User: The target is undecaprenyl-phosphate mannosyltransferase from Planctomycetota, possibly just one domain of it, and the binder is a 67-residue minibinder.

Target: MDPQTDASWNPRTLVALATYNERENLPSLIEAIEAALPLADVLVVDDNSPDGTGAWCDKHADGDPRLAVLHRAGKLGLGSATLAAFSYAAQHAYDVVCTMDADWSHPPERLPVLVASLAGADVAVGSRYAAGGGIDGWPLRRRVSSWLLNFFAVRALRLPVKDCSGAFRAYRMRTLQGLEEHPLQATGYAYLEEILWRLKRRGARIVESPFTFTDRRAGASKLNVREALAAVGLLLRLGSAEWLGVGRGRL

Starting design: MSYEDILRELEENGAEIVEYMVWDFGDHEELLVFFRYPDNPLIYARLYTIFKDGSYEIAGYYPYEKR

Here is the predicted structure of the unmutated complex.
């Protein structure tokens, strides 16, 4: 491609952070995101954090026109924050929305790579398991169990990625159009996998970008057995639809 | 071809390198380079994937203006 025509891919980009109790992480993280993507805006979706996350964001947004805050009552389900971010991005005419965790587990310096990849794709997935990806700060047992669960999800849903469970992604907004016509079946478990599955079935071109996941600096629970079992159940139900062709025309 | 060679080629073609980042993934490298041309205030970002045999692909691009 001629360097003088590189500007043809110039998406309005939103980086969405779904947060709960991330007061300590957010100031430095937002600064890093804004440095990595100088033309992007940042949306914080705050689920009524008791630690003052939302209040800090409101005050900081007064001085930063790139920062917006969406306050929620905090009892709306794990996937609903992501959908709220998608809706916000659509309402404000963004071309690209990136999602990431607000705990520094996802490196902001990789955001330009995700956005750049969308010049030729519809979804870019940050991948711990693609060649060159990795995980820092997990014991071997946890790395193996996480890989096995992820492998099952990929195979059950026939996903064209090696990492379907991570939240570090970028989406072309045109690809998300119409996704809300059918509510996610996930109520909080496996919603990330379900999103990819639904987009794949609609013909989206999904690519992976390797990165190293770093264990959280202000930690939350890592894996809950109850949540893992619920996720497996949903994946089996969606996998039945995928392998048997049920529901093909509804997506 | 190394990432240094790619940077040199850009400069030989008239670009000013603003900054760059390189990641080594073992079986390939990635170079994200921010550059500009004379008489154009826009800063471009280009993503290269560099394979072990020295070949490369342009994997993506993103124009931006650093604040």
């Amino acid at each position: 491609m001629d360097p003088q025509t590189d500007a043809s891919w110039n998406p309005r980009t939103l980086v969405a952070l779904a947060t709960y109790n991330e007061r300590e992480n957010l100031p430095s993280l937002i600064e890093a995101i804004e440095a990595a993507l100088p033309l992007a805006d940042v949306l914080v979706v705050d689920d009524n954090s008791p630690d003052g996350t939302g209040a800090w964001c409101d005050k900081h947004a007064d001085g930063d026109p790139r920062l917006a805050v969406l306050h929620r009552a905090g009892k709306l389900g794990l996937g609903s924050a992501t959908l709220a971010a998608f809706s916000y991005a659509a309402q404000h005419a963004y071309d690209v929305v990136c999602t990431m965790d607000a705990d520094w587990s996802h490196p902001p310096e990789r955001l330009p790579v995700l956005v750049a990849s969308l010049a030729g794709a519809d979804v870019a997935v940050g991948s711990r398991y693609a060649a060159g990806g990795g995980i820092d700060g997990w014991p071997l047992r946890r790395r193996v169990s996480s890989w096995l669960l992820n492998f099952f999800a990929v195979r059950a849903l026939r996903l064209p990625v090696k990492d379907c469970s991570g939240a570090f992604r970028a989406y072309r907004m045109r690809t998300l159009q119409g996704l809300e016509e059918h509510p996610l079946q996930a109520t909080g478990y496996a919603y990330l996998e379900e999103i990819l599955w639904r987009l794949k079935r609609r013909g989206a071109r999904i690519v992976e970008s390797p990165f190293t996941f770093t264990d959280r600096r202000a930690g939350a629970s890592k894996l809950n057995v109850r949540e893992a079992l619920a996720a497996v159940g949903l994946l089996l139900r969606l996998g039945s639809a995928e392998w048997l062709g049920v529901g093909r025309g509804r997506l | 071809m190394s990432y240094e060679d790619i940077l040199r080629e850009l400069e030989e073609n008239g670009a000013e390198i603003v900054e760059y980042m390189v990641w080594d993934f073992g079986d390939h490298e990635e170079l994200l380079v921010f550059f500009r041309y004379p008489d154009n205030p826009l800063i471009y970002a280009r993503l290269y994937t560099i394979f072990k045999d020295g070949s490369y692909e342009i994997a993506g691009y993103y124009p931006y203006e650093k604040r």

How does the binder sit?

Advisor: All structures and outcomes here are computed predictions, untested by experiment. The binder has a helix and four strands, and its strands lie across the target helix running from E109 to A119. Binder W23, L32, L47 and Y62 cover that helix, while F25 and E30 meet target R110. Binder Y37, Y44, R46, Y61 and P63 engage the target's N-terminal stretch, and Y64 rests against target P38 and L39.

User: What does E9->K do to the binder?

Advisor: It ranks worse. Binder E9 sits in the helix with no lasting target contact, yet with lysine the complex cannot be placed reliably. The contacts don't explain this, though reversing a charge might disturb the binder's own helix.

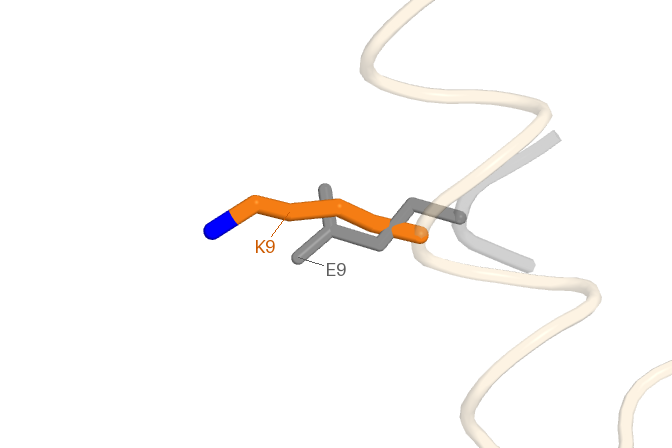
E9->K has no target residue near enough to draw; close-ups show the old side chain in gray, the new in orange and target residues in blue. Throughout, dashed lines are the polar contacts of just the one model drawn; only those that persist from model to model count as bonds in the text.

User: And M21->K?

Advisor: The ranking is about the same. In the first strand, methionine and lysine both just graze target E109. No salt bridge forms despite the opposite charges, and the parent sequence keeps M21.

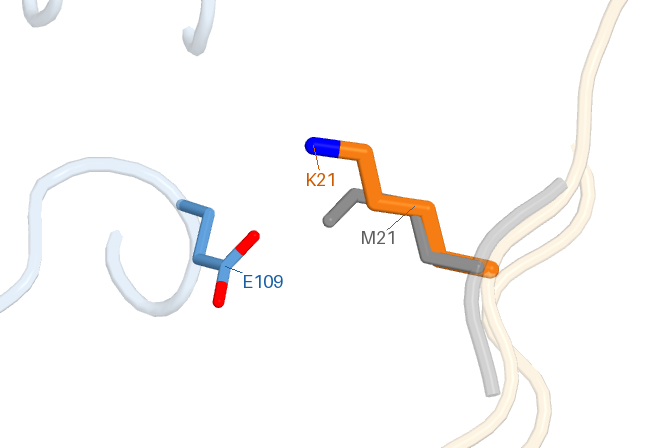
M21->K is shown with target E109.

User: What about L47->F/Y62->F?

Advisor: The pair is predicted to weaken binding. Binder L47 in the third strand meets target V113, and Y62 in the fourth meets A116. With both mutated, the binding mode becomes uncertain. A ring may crowd position 47, or the tyrosine hydroxyl may matter, but this design cannot separate the two.

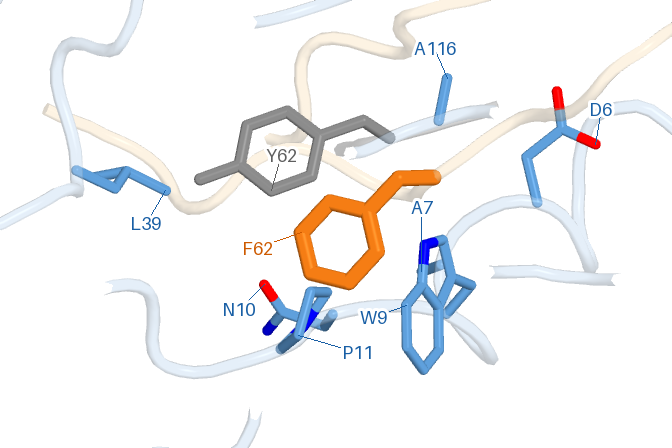
Y62->F is laid onto the earlier pose, near target W9, L39 and A116.

User: How does E30->Q/E65->Y fare?

Advisor: It is inferior by the score, with no dependable placement. Binder E30, in the second strand, forms a salt bridge with target R110 that neutral glutamine cannot reproduce. That is a plausible cost, although loop residue E65, which only brushes target P38 and L39, also becomes a bulky aromatic.

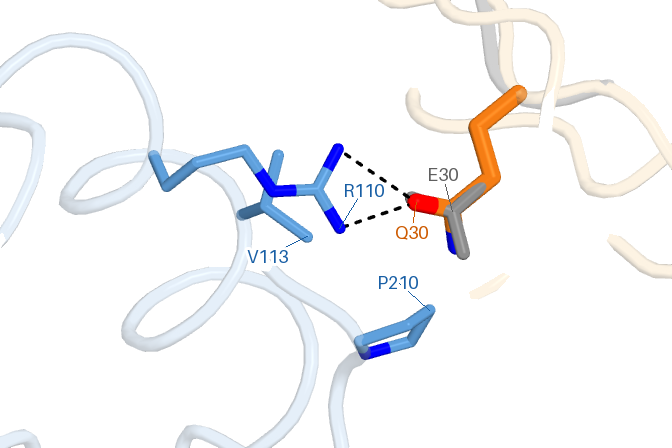
E30->Q is shown with target R110, V113 and P210.

User: What happens with L32->Q?

Advisor: Predicted binding weakens. Binder L32 rests against target P112 from the second strand, and glutamine leaves the docking in doubt. The proline ring offers a nonpolar surface, which probably suits leucine better than an amide that needs hydrogen-bond partners.

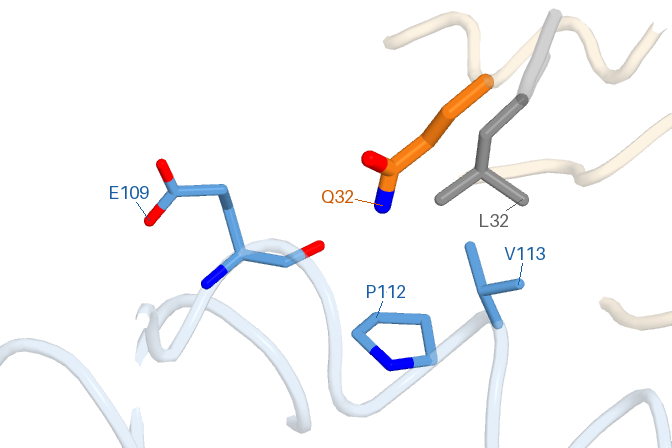
L32->Q appears beside target E109, P112 and V113.

User: And F25->T?

Advisor: This design ranks worse. From a binder loop, F25 spans target R110, G132 and P210, whereas the threonine version finds no convincing arrangement. A short, partly polar side chain probably cannot cover the same area as the flat ring.

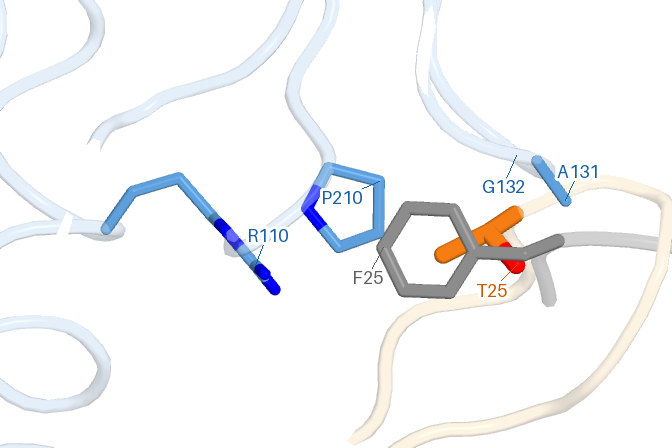
F25->T is shown with target R110, A131, G132 and P210.

User: What does Y61->N/R67->K do?

Advisor: It is predicted to weaken binding. Binder Y61, in the fourth strand, touches target D6, W9 and A119, while terminal R67 has no regular partner. The mutant's position is unresolved. Asparagine may supply too little nonpolar surface, but its effect is not isolated.

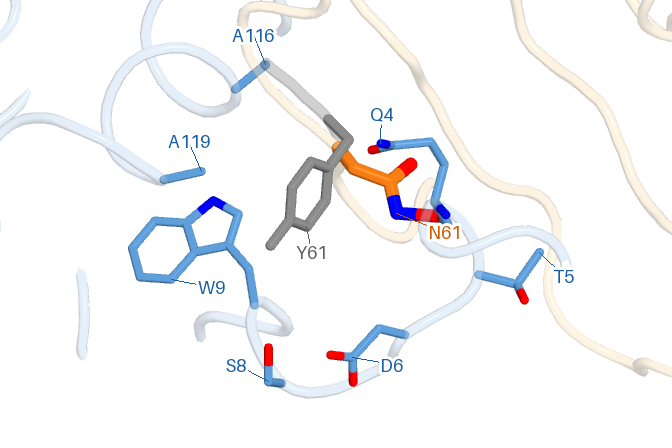
Y61->N appears among target residues including D6, W9 and A119.

User: How about E30->P/Y37->H?

Advisor: By the score it is inferior, and no clear binding mode emerges. Proline removes the charge that pairs with target R110, along with a backbone NH in the binder's strand. Histidine shrinks the loop side chain that meets target P3. Either could contribute.

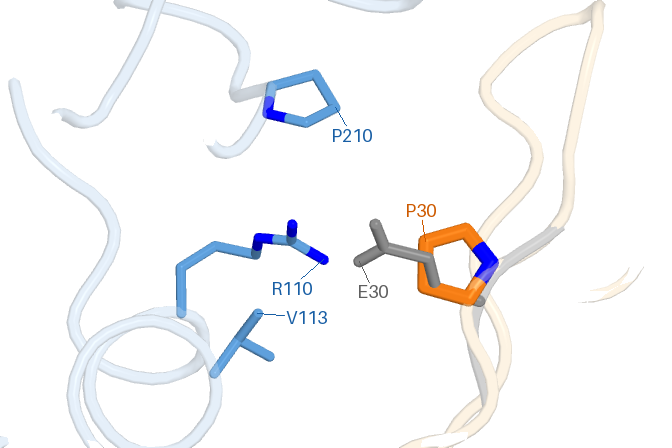
E30->P is overlaid on the earlier pose with target R110, V113 and P210.

User: And M21->F/E30->P?

Advisor: This ranks worse too, again without a reliable placement. Binder M21 only skims target E109, whereas E30 supplies the salt bridge to R110. All three designs that replace E30 fall behind, suggesting that the acid matters, though each carries a second mutation.

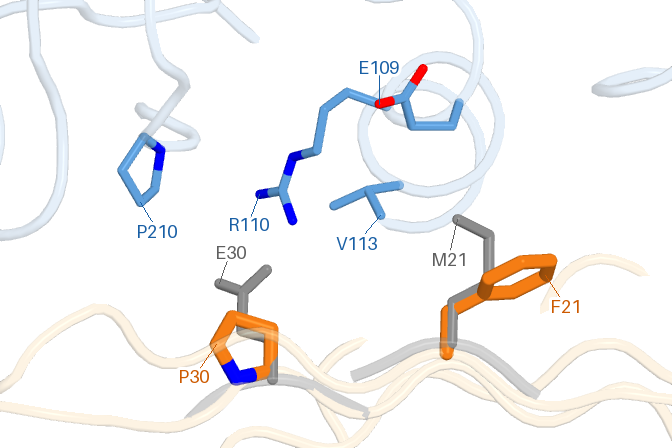
M21->F/E30->P is laid onto the earlier pose with target E109, R110, V113 and P210.

User: What comes of G60->M/E65->R?

Advisor: Binding is predicted to weaken, and the docking becomes uncertain. Binder G60 lightly touches target A116 from the fourth strand, so a long side chain may lack room there. The charge reversal at binder position 65, beside target P38 and L39, could also be responsible.

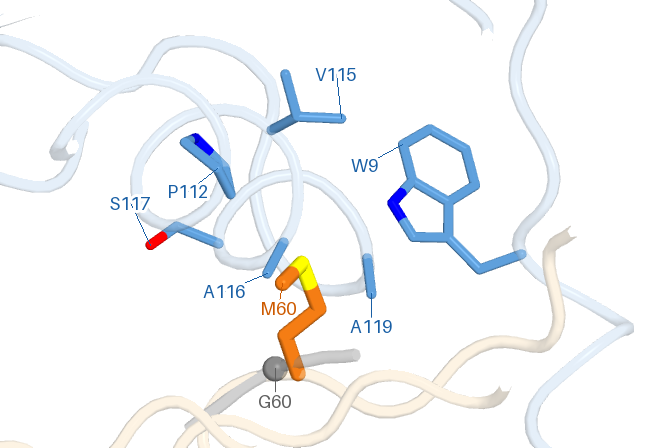
G60->M is overlaid on the earlier pose, near target P112, V115 and A116.

User: What about A15->F/W23->F?

Advisor: The design ranks worse and has no trustworthy pose. Binder W23 reaches from the first strand across target E109, R110 and V113, and a smaller ring may cover them less well. However, A15, in a binder loop without steady target contact, also gains considerable bulk.

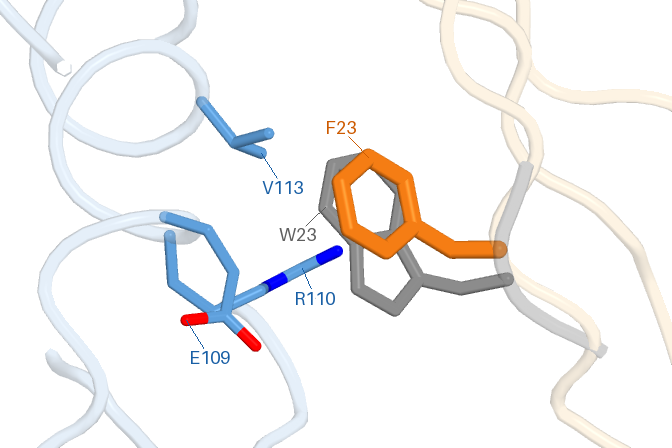
W23->F is shown against target E109, R110 and V113.

User: How does E19->Q/Y61->M fare?

Advisor: It ranks far better and becomes the parent sequence. Binder position 19, in the first strand, makes no lasting target contact either way. Position 61 trades target D6, W9 and A119 for Q4 and A7, and binder Y62 gains contact with W9. Flexible methionine may let this region settle more closely, but removing the charge at 19 could help too, so neither mutation earns sole credit.

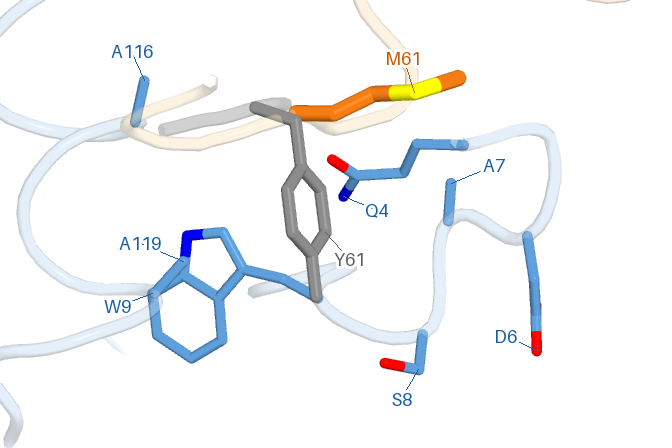
Y61->M appears among target residues including Q4, D6, A7 and W9.

User: On that parent, what does R46->K/P63->D do?

Advisor: It is predicted to weaken binding greatly. Here binder R46, in the third strand, forms a salt bridge with target D2, lies against Q4 and hydrogen-bonds to its backbone. Binder P63, in the fourth strand, touches target N10. The mutant cannot be placed with confidence. Lysine keeps the charge but has fewer hydrogen-bond donors, while aspartate adds a charge, and either may hurt.

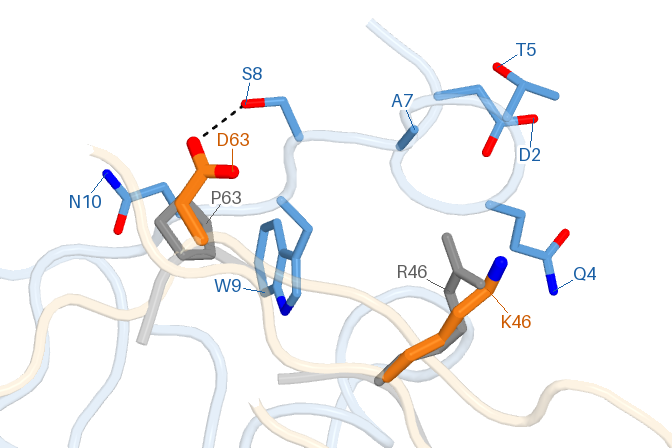
R46->K/P63->D is shown with target residues including D2, Q4, W9 and N10.

User: And R46->M alone?

Advisor: That is far inferior by the score, with the binding mode unsettled. Methionine retains a long side chain but can provide neither the salt bridge to target D2 nor the hydrogen bond to Q4. This parent therefore seems to depend on arginine's polar tip.

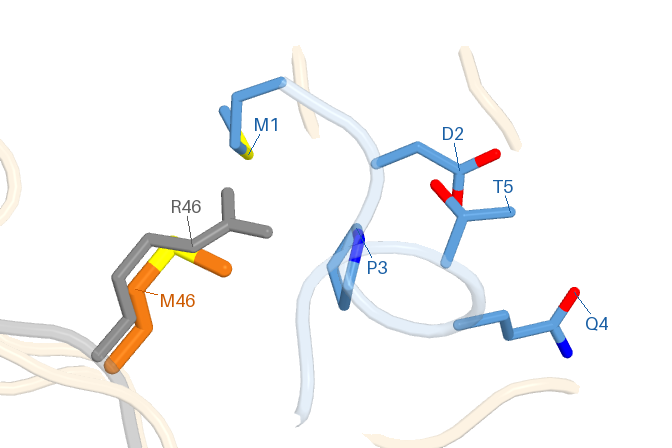
R46->M is shown with target M1 through T5.

User: What about N13->A/M61->I?

Advisor: It ranks worse. In the binder helix, position 13 loses its faint contact with target M1 and D2, while I61 keeps Q4 but loses A7. Binder Y37 and Y64 lose hydrogen bonds to target D2 and the A35 backbone, respectively, and binder L47 leaves target A116. Branched isoleucine may fit less well than methionine, though the N13 mutation could share the blame.

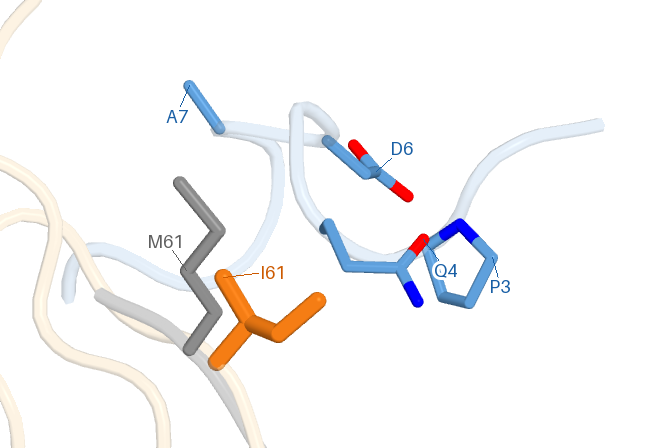
M61->I appears with target P3, Q4, D6 and A7.

User: How does L32->M do?

Advisor: Weaker binding is predicted. Methionine keeps target P112 and adds V113, but binder Y37 loses its packing against target D2, and binder Y44 leaves target A7. A local gain thus comes with distant losses, perhaps through a shift of the sheet. With glutamine also ranking worse, leucine's shape seems to matter as well as its nonpolar character.

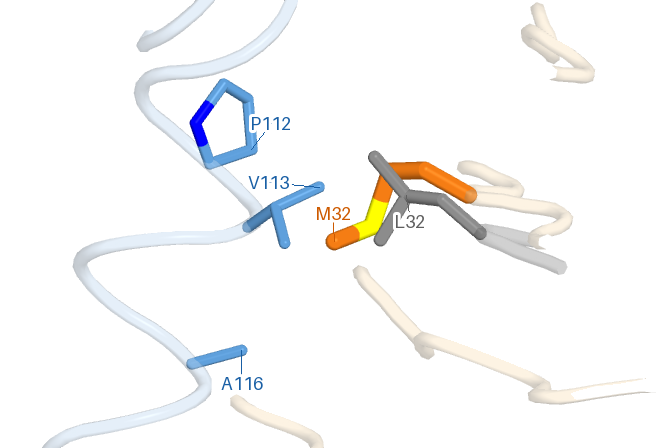
L32->M is shown with target P112, V113 and A116.

User: What does P63->S do?

Advisor: It is far superior by the score and becomes the parent sequence. Where proline touches target N10, serine forms two hydrogen bonds with the backbone of target W9, one through its own backbone and one through its side chain. Binder M61 gains a backbone hydrogen bond with target A116, and binder W23 and F34 gain contacts with target E109 and P112, respectively. Binder Y37 lets go of target D2, and binder L47 of target A116.

A freed backbone NH and a small hydroxyl probably suit this target loop. Aspartate also has that NH, but it is charged and appears only alongside R46->K.

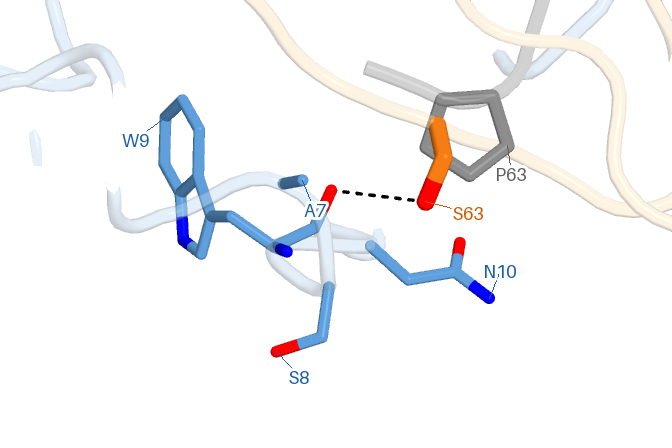
P63->S is shown with target A7, S8, W9 and N10.

User: And M21->K on this parent?

Advisor: The ranking is essentially unchanged. Binder M21 grazes target E109 and P112, while lysine makes no lasting contact. The position seems peripheral in both backgrounds, and M21 stays.

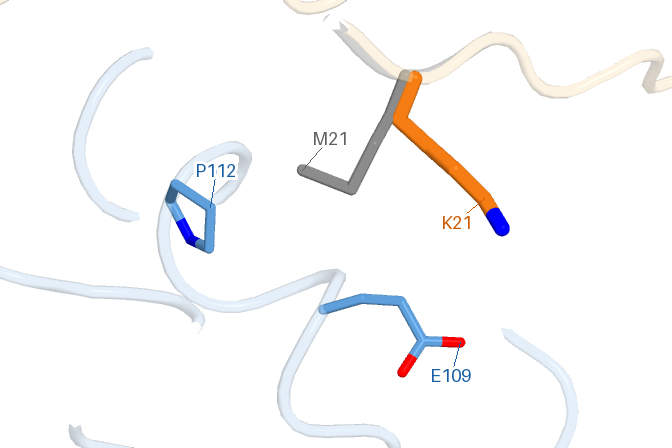
M21->K appears with target E109 and P112.

User: Which design is best overall?

Advisor: The one carrying E19->Q/Y61->M/P63->S, which ranks far better than the start and has a confidently predicted interface.

Its sequence is: MSYEDILRELEENGAEIVQYMVWDFGDHEELLVFFRYPDNPLIYARLYTIFKDGSYEIAGMYSYEKR

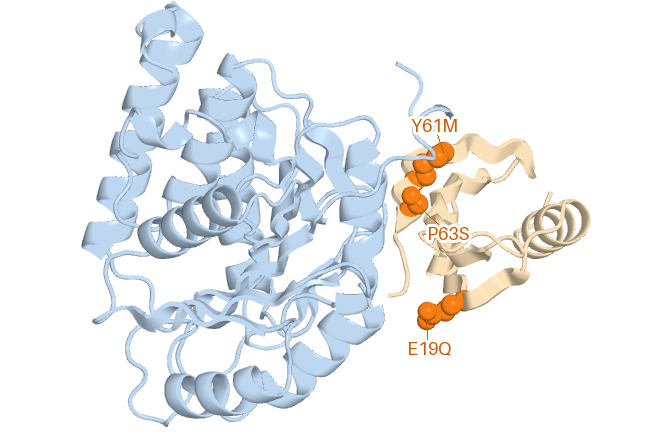
The whole final complex has the target in pale blue, the binder in pale orange and the side chains that differ from the start as orange spheres.

User: What does this target want from a binder?

Advisor: The predictions favor nonpolar cover over the target helix, with polar contacts at its edges. Binder W23 spans target E109, R110 and V113, binder L32 and F34 meet target P112, and binder L47 meets V113. Around target R110, they favor an aromatic ring at binder position 25, also reaching target G132 and P210, and an acid at 30 for the salt bridge.

In the binder's fourth strand, flexible M61 touches target D6 and bonds to the A116 backbone, while small, polar S63 bonds to the W9 backbone. Between them, aromatic Y62 contacts target W9, L39, P112, V115 and A116, and binder Y64 covers target P38 and L39. Binder R46 is prudent to keep, since replacing it is very costly in an earlier parent, although it is not among the final contacts.

Single mutations argue against lysine at binder position 9, threonine at 25, glutamine or methionine at 32, methionine at 46 and a return to proline at 63. Evidence against losing the acid at 30, shrinking W23, enlarging L47 or G60, or placing asparagine or isoleucine at 61 is less certain, because it comes only from paired mutations.